# Tuning a helical minibinder against a bacterial DUF4440 protein

We begin with a 71-residue minibinder that lays two helices against its target, a bacterial DUF4440 domain-containing protein. Everything we say about structures and binding comes from computational prediction, with nothing measured.

Target sequence: MRRNGCGRVEQYCTAVIMTLLASISLGAFDDSKDAIVKLEHAQAEAIVALDFETLSRLYADDFRFTHGTGVVHGKTDWLESLRTGESIYVSREHKALEVEMHGDLAVSYGQLHIHSYFQGEERWFMARYVRVYVRRDENWQLVSHRTVEQRDLR

Starting binder: MSERKERIIRAIIRIITILIIVVDKIFSVIREIIESDSEDEEEKREELREHFVAFIHLMRRLIALLEELSQ

Predicted structure:
């Protein structure tokens, strides 16, 4: 049987190897502003394309969309509105986007120009919003969207 | 008919209803271009272009819904 010192060296080597393998396997978590900017553009594209896989991964299970009227919709109701065609987005273009990083929390301040149909009615509008992302399970998830100003463009 | 298929059919009907409206808008803008002088023709051409973008987007969505229904 090996001495206690030899067994401890094997434990450290094993721990280091397992830590390195875990790091390689999981990839690096991106906590930069650029990660949030990419998610902002990914959401806009996914809403237009009806990429529900991307949207479901982005939205936290407790996601809330607060409208300028104060009406609050959950993740399920929001995604269902896209699926049924109650809300149809033809284009969503960022005109401004600023990101604040606060450790495990990120805040975005954005402006979109949107071409859409809501219940069959065509809309061209600007929306200014605040979004809150939180880090959960090694990913950024969107937990809150609040439209703070909406103005018809046509 | 299954609940899934009923939801897809309702979505298809909604898309077709909007497509009819978009086609009507396209014809309306074309008529304005034909009947007007050229003072605002570029603005009307951009409007026409935008309606065609919407038309194509809605057609792609309709095709996707029809494909989903066939499964």
């Amino acid at each position: 049987m090996r001495r206690n010192g030899c067994g401890r060296v094997e434990q450290y080597c094993t721990a280091v190897i397992m830590t390195l393998l875990a790091s390689i396997s999981l990839g690096a978590f991106d906590d930069s502003k650029d990660a949030i900017v990419k998610l902002e553009h990914a959401q806009a594209e996914a809403i237009v394309a009806l990429d529900f896989e991307t949207l479901s991964r982005l939205y936290a299970d407790d996601f809330r969309f607060t409208h300028g009227t104060g009406v609050v919709h959950g993740k399920t109701d929001w995604l269902e509105s896209l699926r049924t065609g109650e809300s149809i987005y033809v284009s969503r273009e960022h005109k401004a986007l600023e990101v604040e990083m606060h450790g495990d929390l990120a805040v975005s301040y954005g402006q979109l120009h949107i071409h859409s149909y809501f219940q069959g009615e065509e809309r061209w509008f600007m929306a200014r919003y605040v979004r809150v992302y939180v880090r959960r399970d090694e990913n950024w998830q969107l937990v809150s969207h609040r439209t703070v100003e909406q103005r018809d463009l046509r | 008919m299954s609940e899934r298929k009923e939801r897809i059919i309702r979505a298809i009907i909604r898309i077709i209803t909007i497509l009819i409206i978009v086609v009507d808008k396209i014809f309306s803008v074309i008529r304005e271009i034909i009947e007007s002088d050229s003072e605002d023709e570029e603005e009307k051409r951009e409007e026409l272009r935008e309606h065609f973008v919407a038309f194509i987007h809605l057609m792609r969505r309709l095709i996707a819904l029809l494909e989903e229904l066939s499964q």

On the binder's first helix, A11, R14, I15 and I18 lie along the target's T84, G85, I88, Y117 and G120, while K25 forms a salt bridge with target E122. On the second, E50 pairs with target R154, and A54, H57, L58 and R61 cover a greasy patch made of the target's V48, L50, I88 and V90.

Every mutation is in the binder, and each trial builds on, and is compared with, the best design so far.

## Trial 1: R14S/I15L

R14S/I15L brings a large predicted loss. Originally, R14 hydrogen-bonds to the backbone of target T84, and I15 rests on target I88. Serine has far less reach than arginine, but the variant cannot be placed reliably, so we cannot tell which mutation matters.

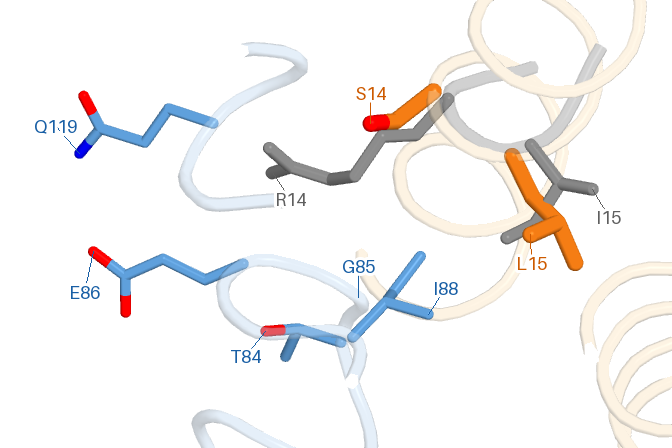
R14S/I15L near target T84, G85 and I88, with old side chains gray, new ones orange and target residues blue. Dashes in these pictures mark polar contacts in a single prediction; the text counts only contacts that most of the models share.

## Trial 2: I18L/R61H

With I18L/R61H, the predicted loss is large, and the binding position becomes uncertain. I18 normally lies against target Y117 and G120. R61 stretches over target L50 and I88 to bond with the backbone of L82, a span that histidine may struggle to cover.

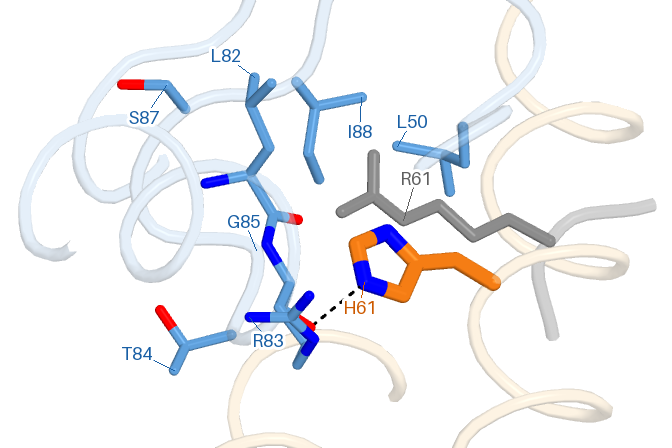
R61H beside target L50, L82 and I88.

## Trial 3: I18A/E50R

I18A/E50R produces a steep predicted loss. Alanine removes most of the side chain facing target Y117, and arginine puts a positive charge where E50 pairs with target R154. Either could hurt, though no dependable complex emerges to show how.

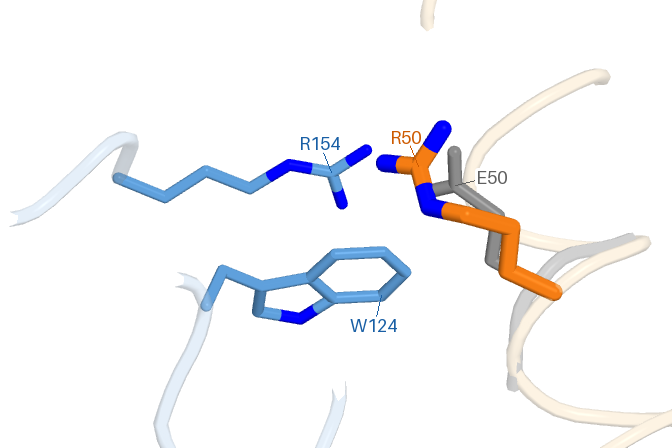
E50R laid onto the earlier design's pose, near target W124 and R154.

## Trial 4: K25N/H57L

For K25N/H57L, we get a predicted loss. The salt bridge to target E122 becomes a neutral hydrogen bond. Leucine only grazes target V48 and V90, where histidine sits snugly, and cannot keep its bond to the backbone of target Y89. The binder's R61 takes up that bond but leaves target L82 and I88, so the cost may be shared.

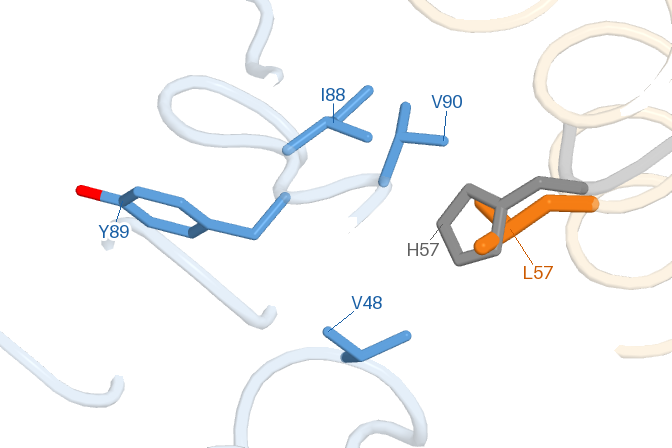
H57L among target V48, I88, Y89 and V90.

## Trial 5: E50D/L58Q

E50D/L58Q gives a large predicted loss, with no trustworthy placement on the target. Aspartate keeps the charge facing target R154, whereas glutamine sets a polar group where leucine meets target I88. Chemically, glutamine is the likelier problem, but this pair cannot establish that.

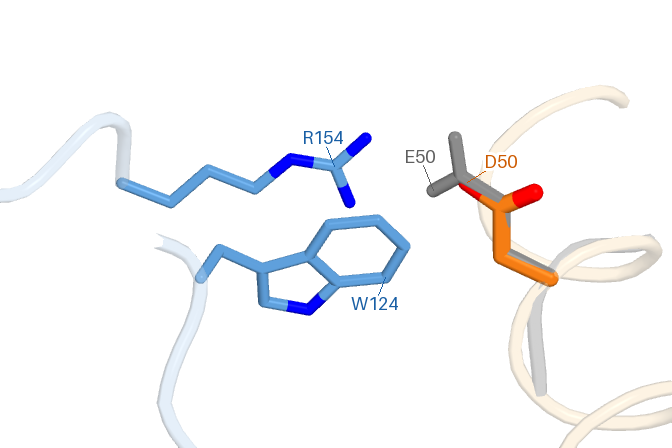
E50D laid onto the earlier design's pose, near target W124 and R154.

## Trial 6: I15V/V53K

I15V/V53K yields a predicted gain, and we carry both forward. The smaller valine eases away from target I88, lysine only brushes target V90 and S91, and the binder's R14 trades its backbone bond from target T84 to G85. These contacts do not explain the improvement.

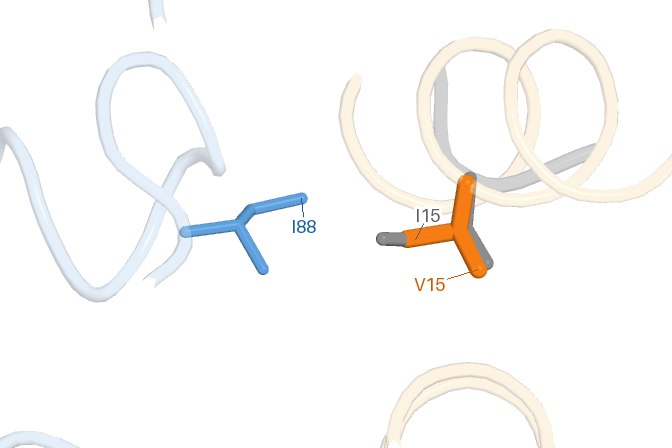
I15V next to target I88.

## Trial 7: R14H/E50D/R61V

The predicted loss from R14H/E50D/R61V is large. Both arginines reach backbone atoms on the target, R14 at G85 and R61 at L82, and the side chain facing target R154 is shortened too. Reduced reach may matter, but the variant's position is too uncertain to say.

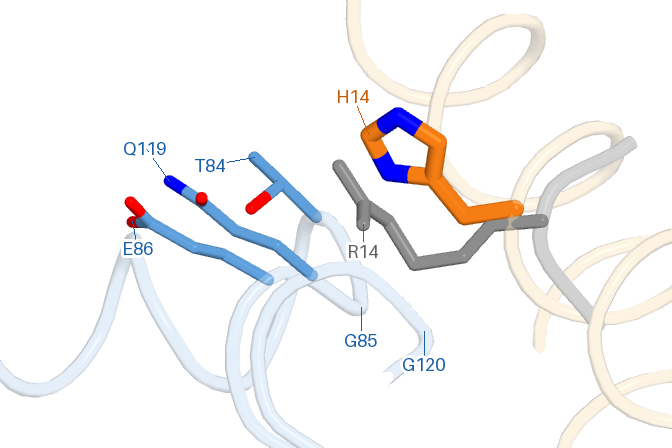
R14H near target T84, G85 and E86.

## Trial 8: K25F

K25F alone causes a large predicted loss, and the binder no longer settles convincingly. Phenylalanine has no charge to offer target E122. Together with the asparagine result, this suggests that the lysine's salt bridge helps hold the binder in place.

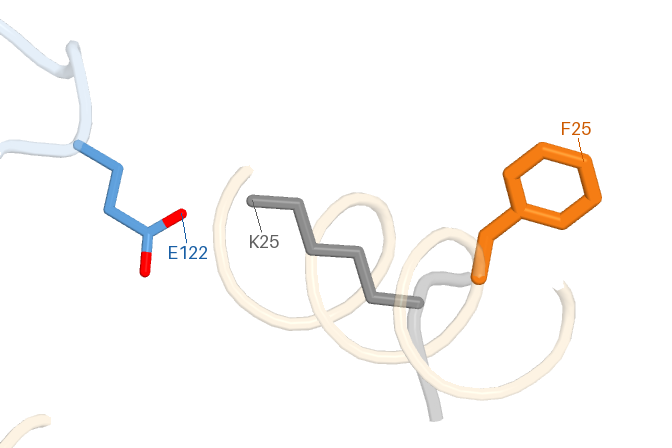
K25F laid onto the earlier design's pose, facing target E122.

## Trial 9: V22W/K53N

V22W/K53N comes out as a heavy predicted loss. V22 just reaches target Y117, and K53 skims target V90 and S91. Tryptophan may be too bulky for the gap, but without a reliable structure, that remains a guess.

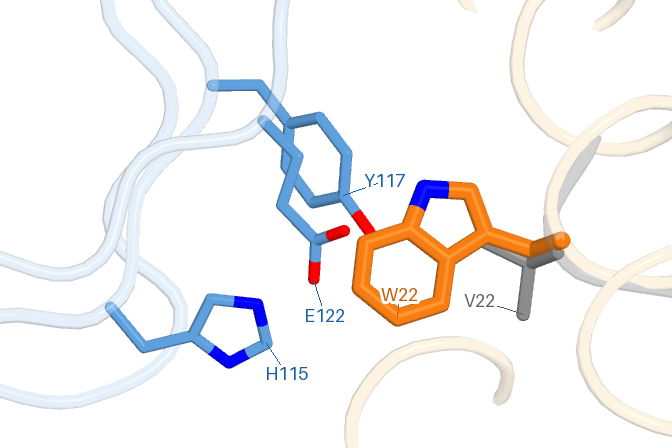
V22W laid onto the earlier design's pose, near target H115, Y117 and E122.

## Trial 10: R14N

On its own, R14N gives a predicted loss. Asparagine still finds the target backbone, at T84, but gives up arginine's bond to G85 and its snug fit there. The binder's I18 gains contact with target I88, evidently without compensating. Arginine's length or charge seems useful, consistent with the serine and histidine variants.

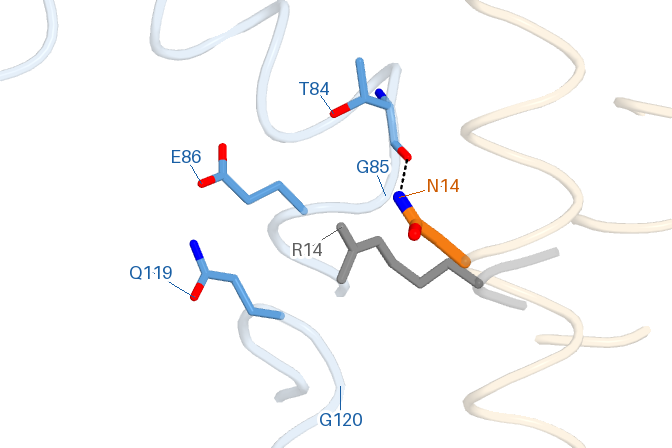
R14N near target T84, G85 and E86.

## Trial 11: I8T/E50D

I8T/E50D delivers a predicted gain and becomes the best design so far. Aspartate preserves both the contact with target W124 and the salt bridge to R154. Position 8 makes no lasting contact before or after, though the binder's R7 now leans on target E80. The source of the gain is unclear, but the earlier losses involving E50D probably owe more to its companions.

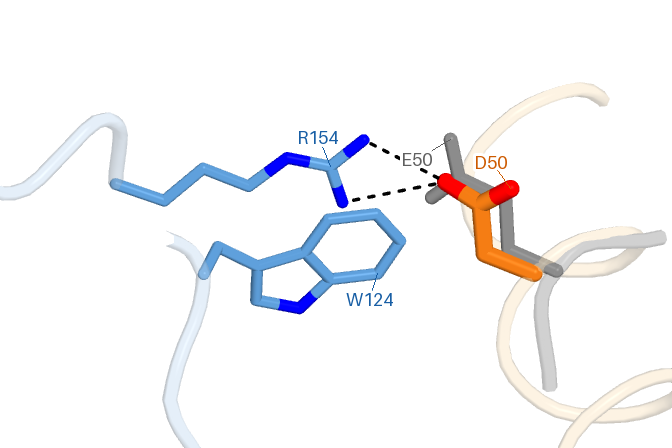
E50D beside target W124 and R154.

## Trial 12: A11G/I18L/H57V

A11G/I18L/H57V brings a predicted gain, and we keep all three. Glycine loosens the contact with target T84, leucine retains target Y117 and G120, and valine holds target V90 while letting go of V48 and Y89.

Meanwhile, the binder's R7 stops leaning on target E80, and its R4 forms a salt bridge there, despite lying against the positive target R83. Smaller side chains may let the helix settle differently. Since I18L is tolerated here, R61H looks more suspect in trial 2.

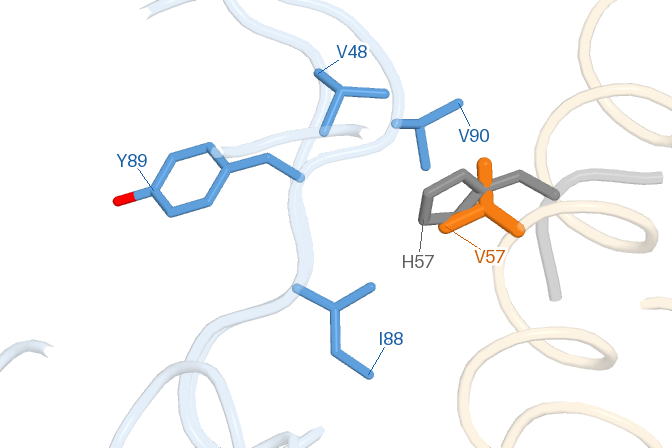
H57V among target V48, I88, Y89 and V90.

## Trial 13: R4Q/A54G

R4Q/A54G leads to a large predicted loss. Glutamine abandons target E80 and R83, and the binder's T8 loses a hydrogen bond it has acquired with R83. Glycine removes the methyl group that sits against target V90 and Y117, and may also weaken the helix. New contacts with Y117 from the binder's V22 and L58 apparently fall short.

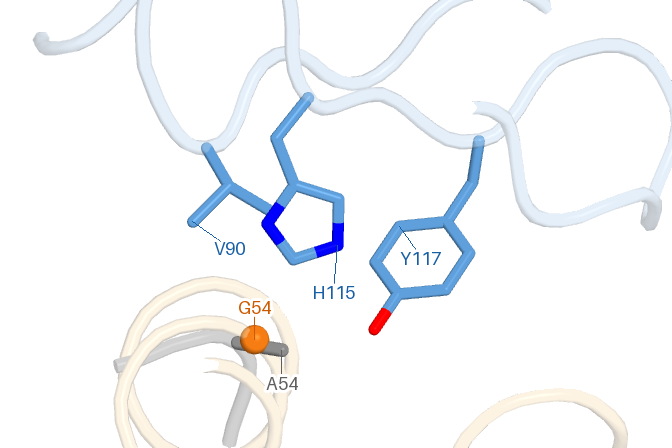
A54G near target V90, H115 and Y117.

## Trial 14: V22L/K53E

V22L/K53E leaves the prediction essentially unchanged, so neither is kept. Leucine, like valine, scarcely meets target Y117, while glutamate sits closer to target V90. The binder's L65 gains target L50, but its R4, T8 and R14 lose polar bonds. These shifts may cancel, and position 53 seems not to require a positive charge.

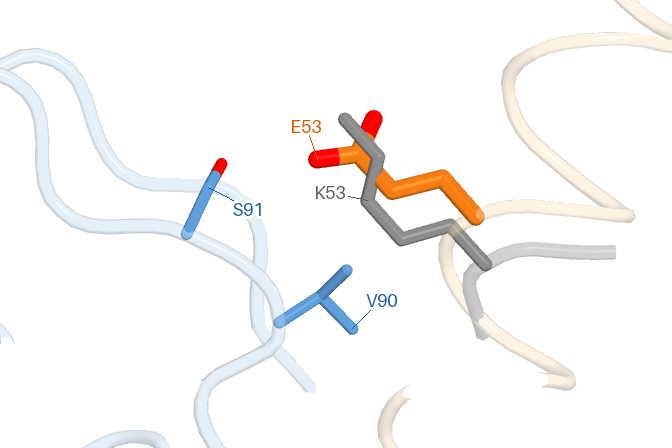
K53E beside target V90 and S91.

## Trial 15: L18M/K25G

With L18M/K25G we see a large predicted loss. Methionine keeps target Y117 and G120 and adds I88, but glycine leaves target E122 without its partner. The binder's R4, T8 and R14 also lose polar bonds. The missing lysine is the likelier cause, given the other replacements at position 25.

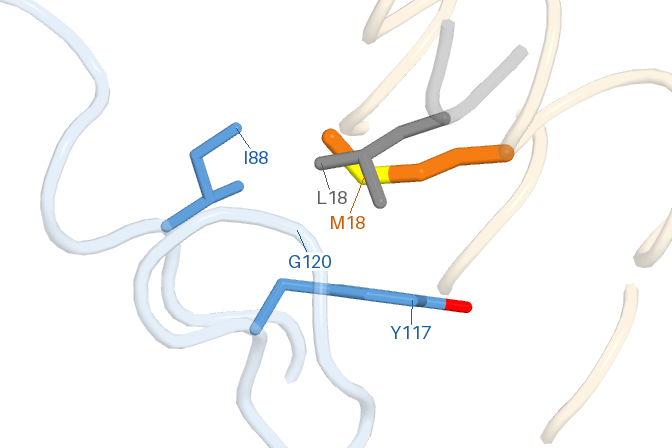
L18M among target I88, Y117 and G120.

## Trial 16: R61L

R61L by itself earns a predicted gain, and we adopt it. By now, arginine has lost its bond to target L82 and simply lies on target L50 and I88. Leucine keeps those contacts, plausibly suiting the greasy surface better without a charge. The histidine and valine tried earlier may be too polar and too short, respectively, though neither is tested alone.

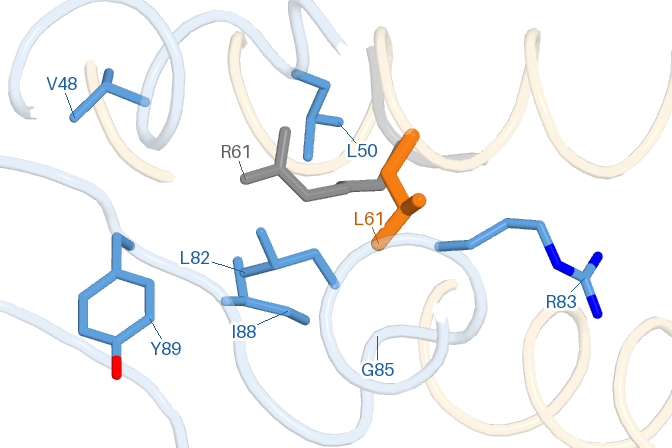
R61L near target V48, L50, L82 and I88.

## Trial 17: R4K/E68Q

R4K/E68Q results in a large predicted loss. Lysine keeps the positive charge yet fails to hold arginine's salt bridge to target E80. Glutamine gives up the salt bridge from E68 to target R83, and the binder's T8 also lets go of R83. This polar network appears important, although we cannot separate the two mutations.

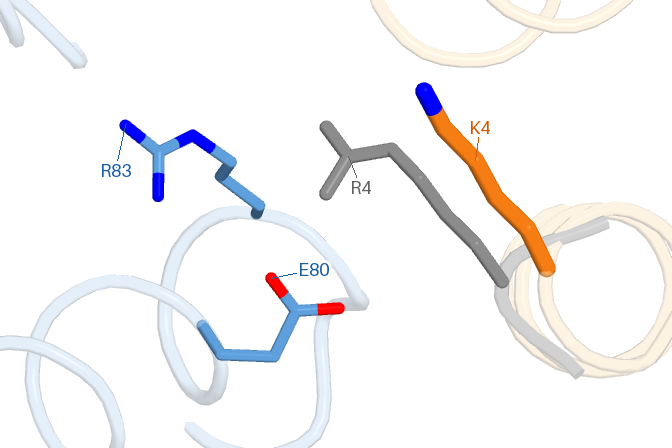
R4K near target E80 and R83.

## What this target wants

The best design overall comes from trial 16 and carries I8T/A11G/I15V/I18L/E50D/V53K/H57V/R61L. It shows a large predicted gain over the start, with a confidently modelled interface.

Final binder: MSERKERTIRGIIRVITLLIIVVDKIFSVIREIIESDSEDEEEKREELRDHFKAFIVLMRLLIALLEELSQ

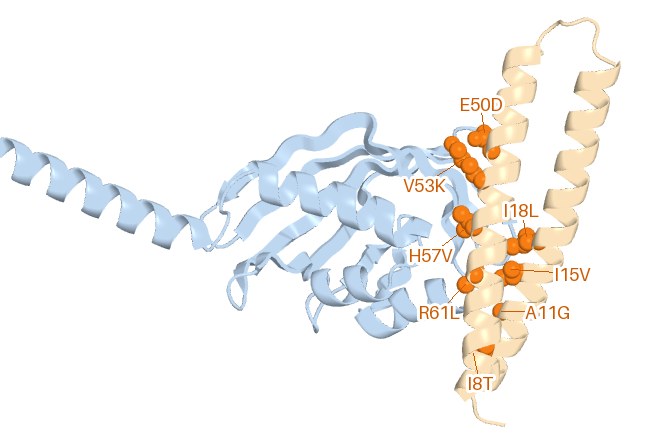
The whole final complex, with the target pale blue, the binder pale orange and side chains that differ from the start as orange spheres.

The predictions favor a nonpolar center on the binder: L58 against target I88, L61 against target L50 and I88, L18 against target Y117 and G120, and a small A54 against target V90.

Around it, they favor matched polar partners. The binder's K25 pairs with target E122, its D50 meets target R154 and W124, and its long R14 reaches the target backbone at T84 and G85. Binder arginines 4 and 7 engage target E80, while binder T8 and E68 hold target R83.

The clearest changes to avoid, according to single-mutation predictions, are replacing the binder's K25 with a nonpolar ring and shortening its R14. Combined mutations also argue, less directly, against a positive charge at position 50, a polar residue at 58, great bulk at 22, cutting back 18 or 54, and disturbing R4 and E68.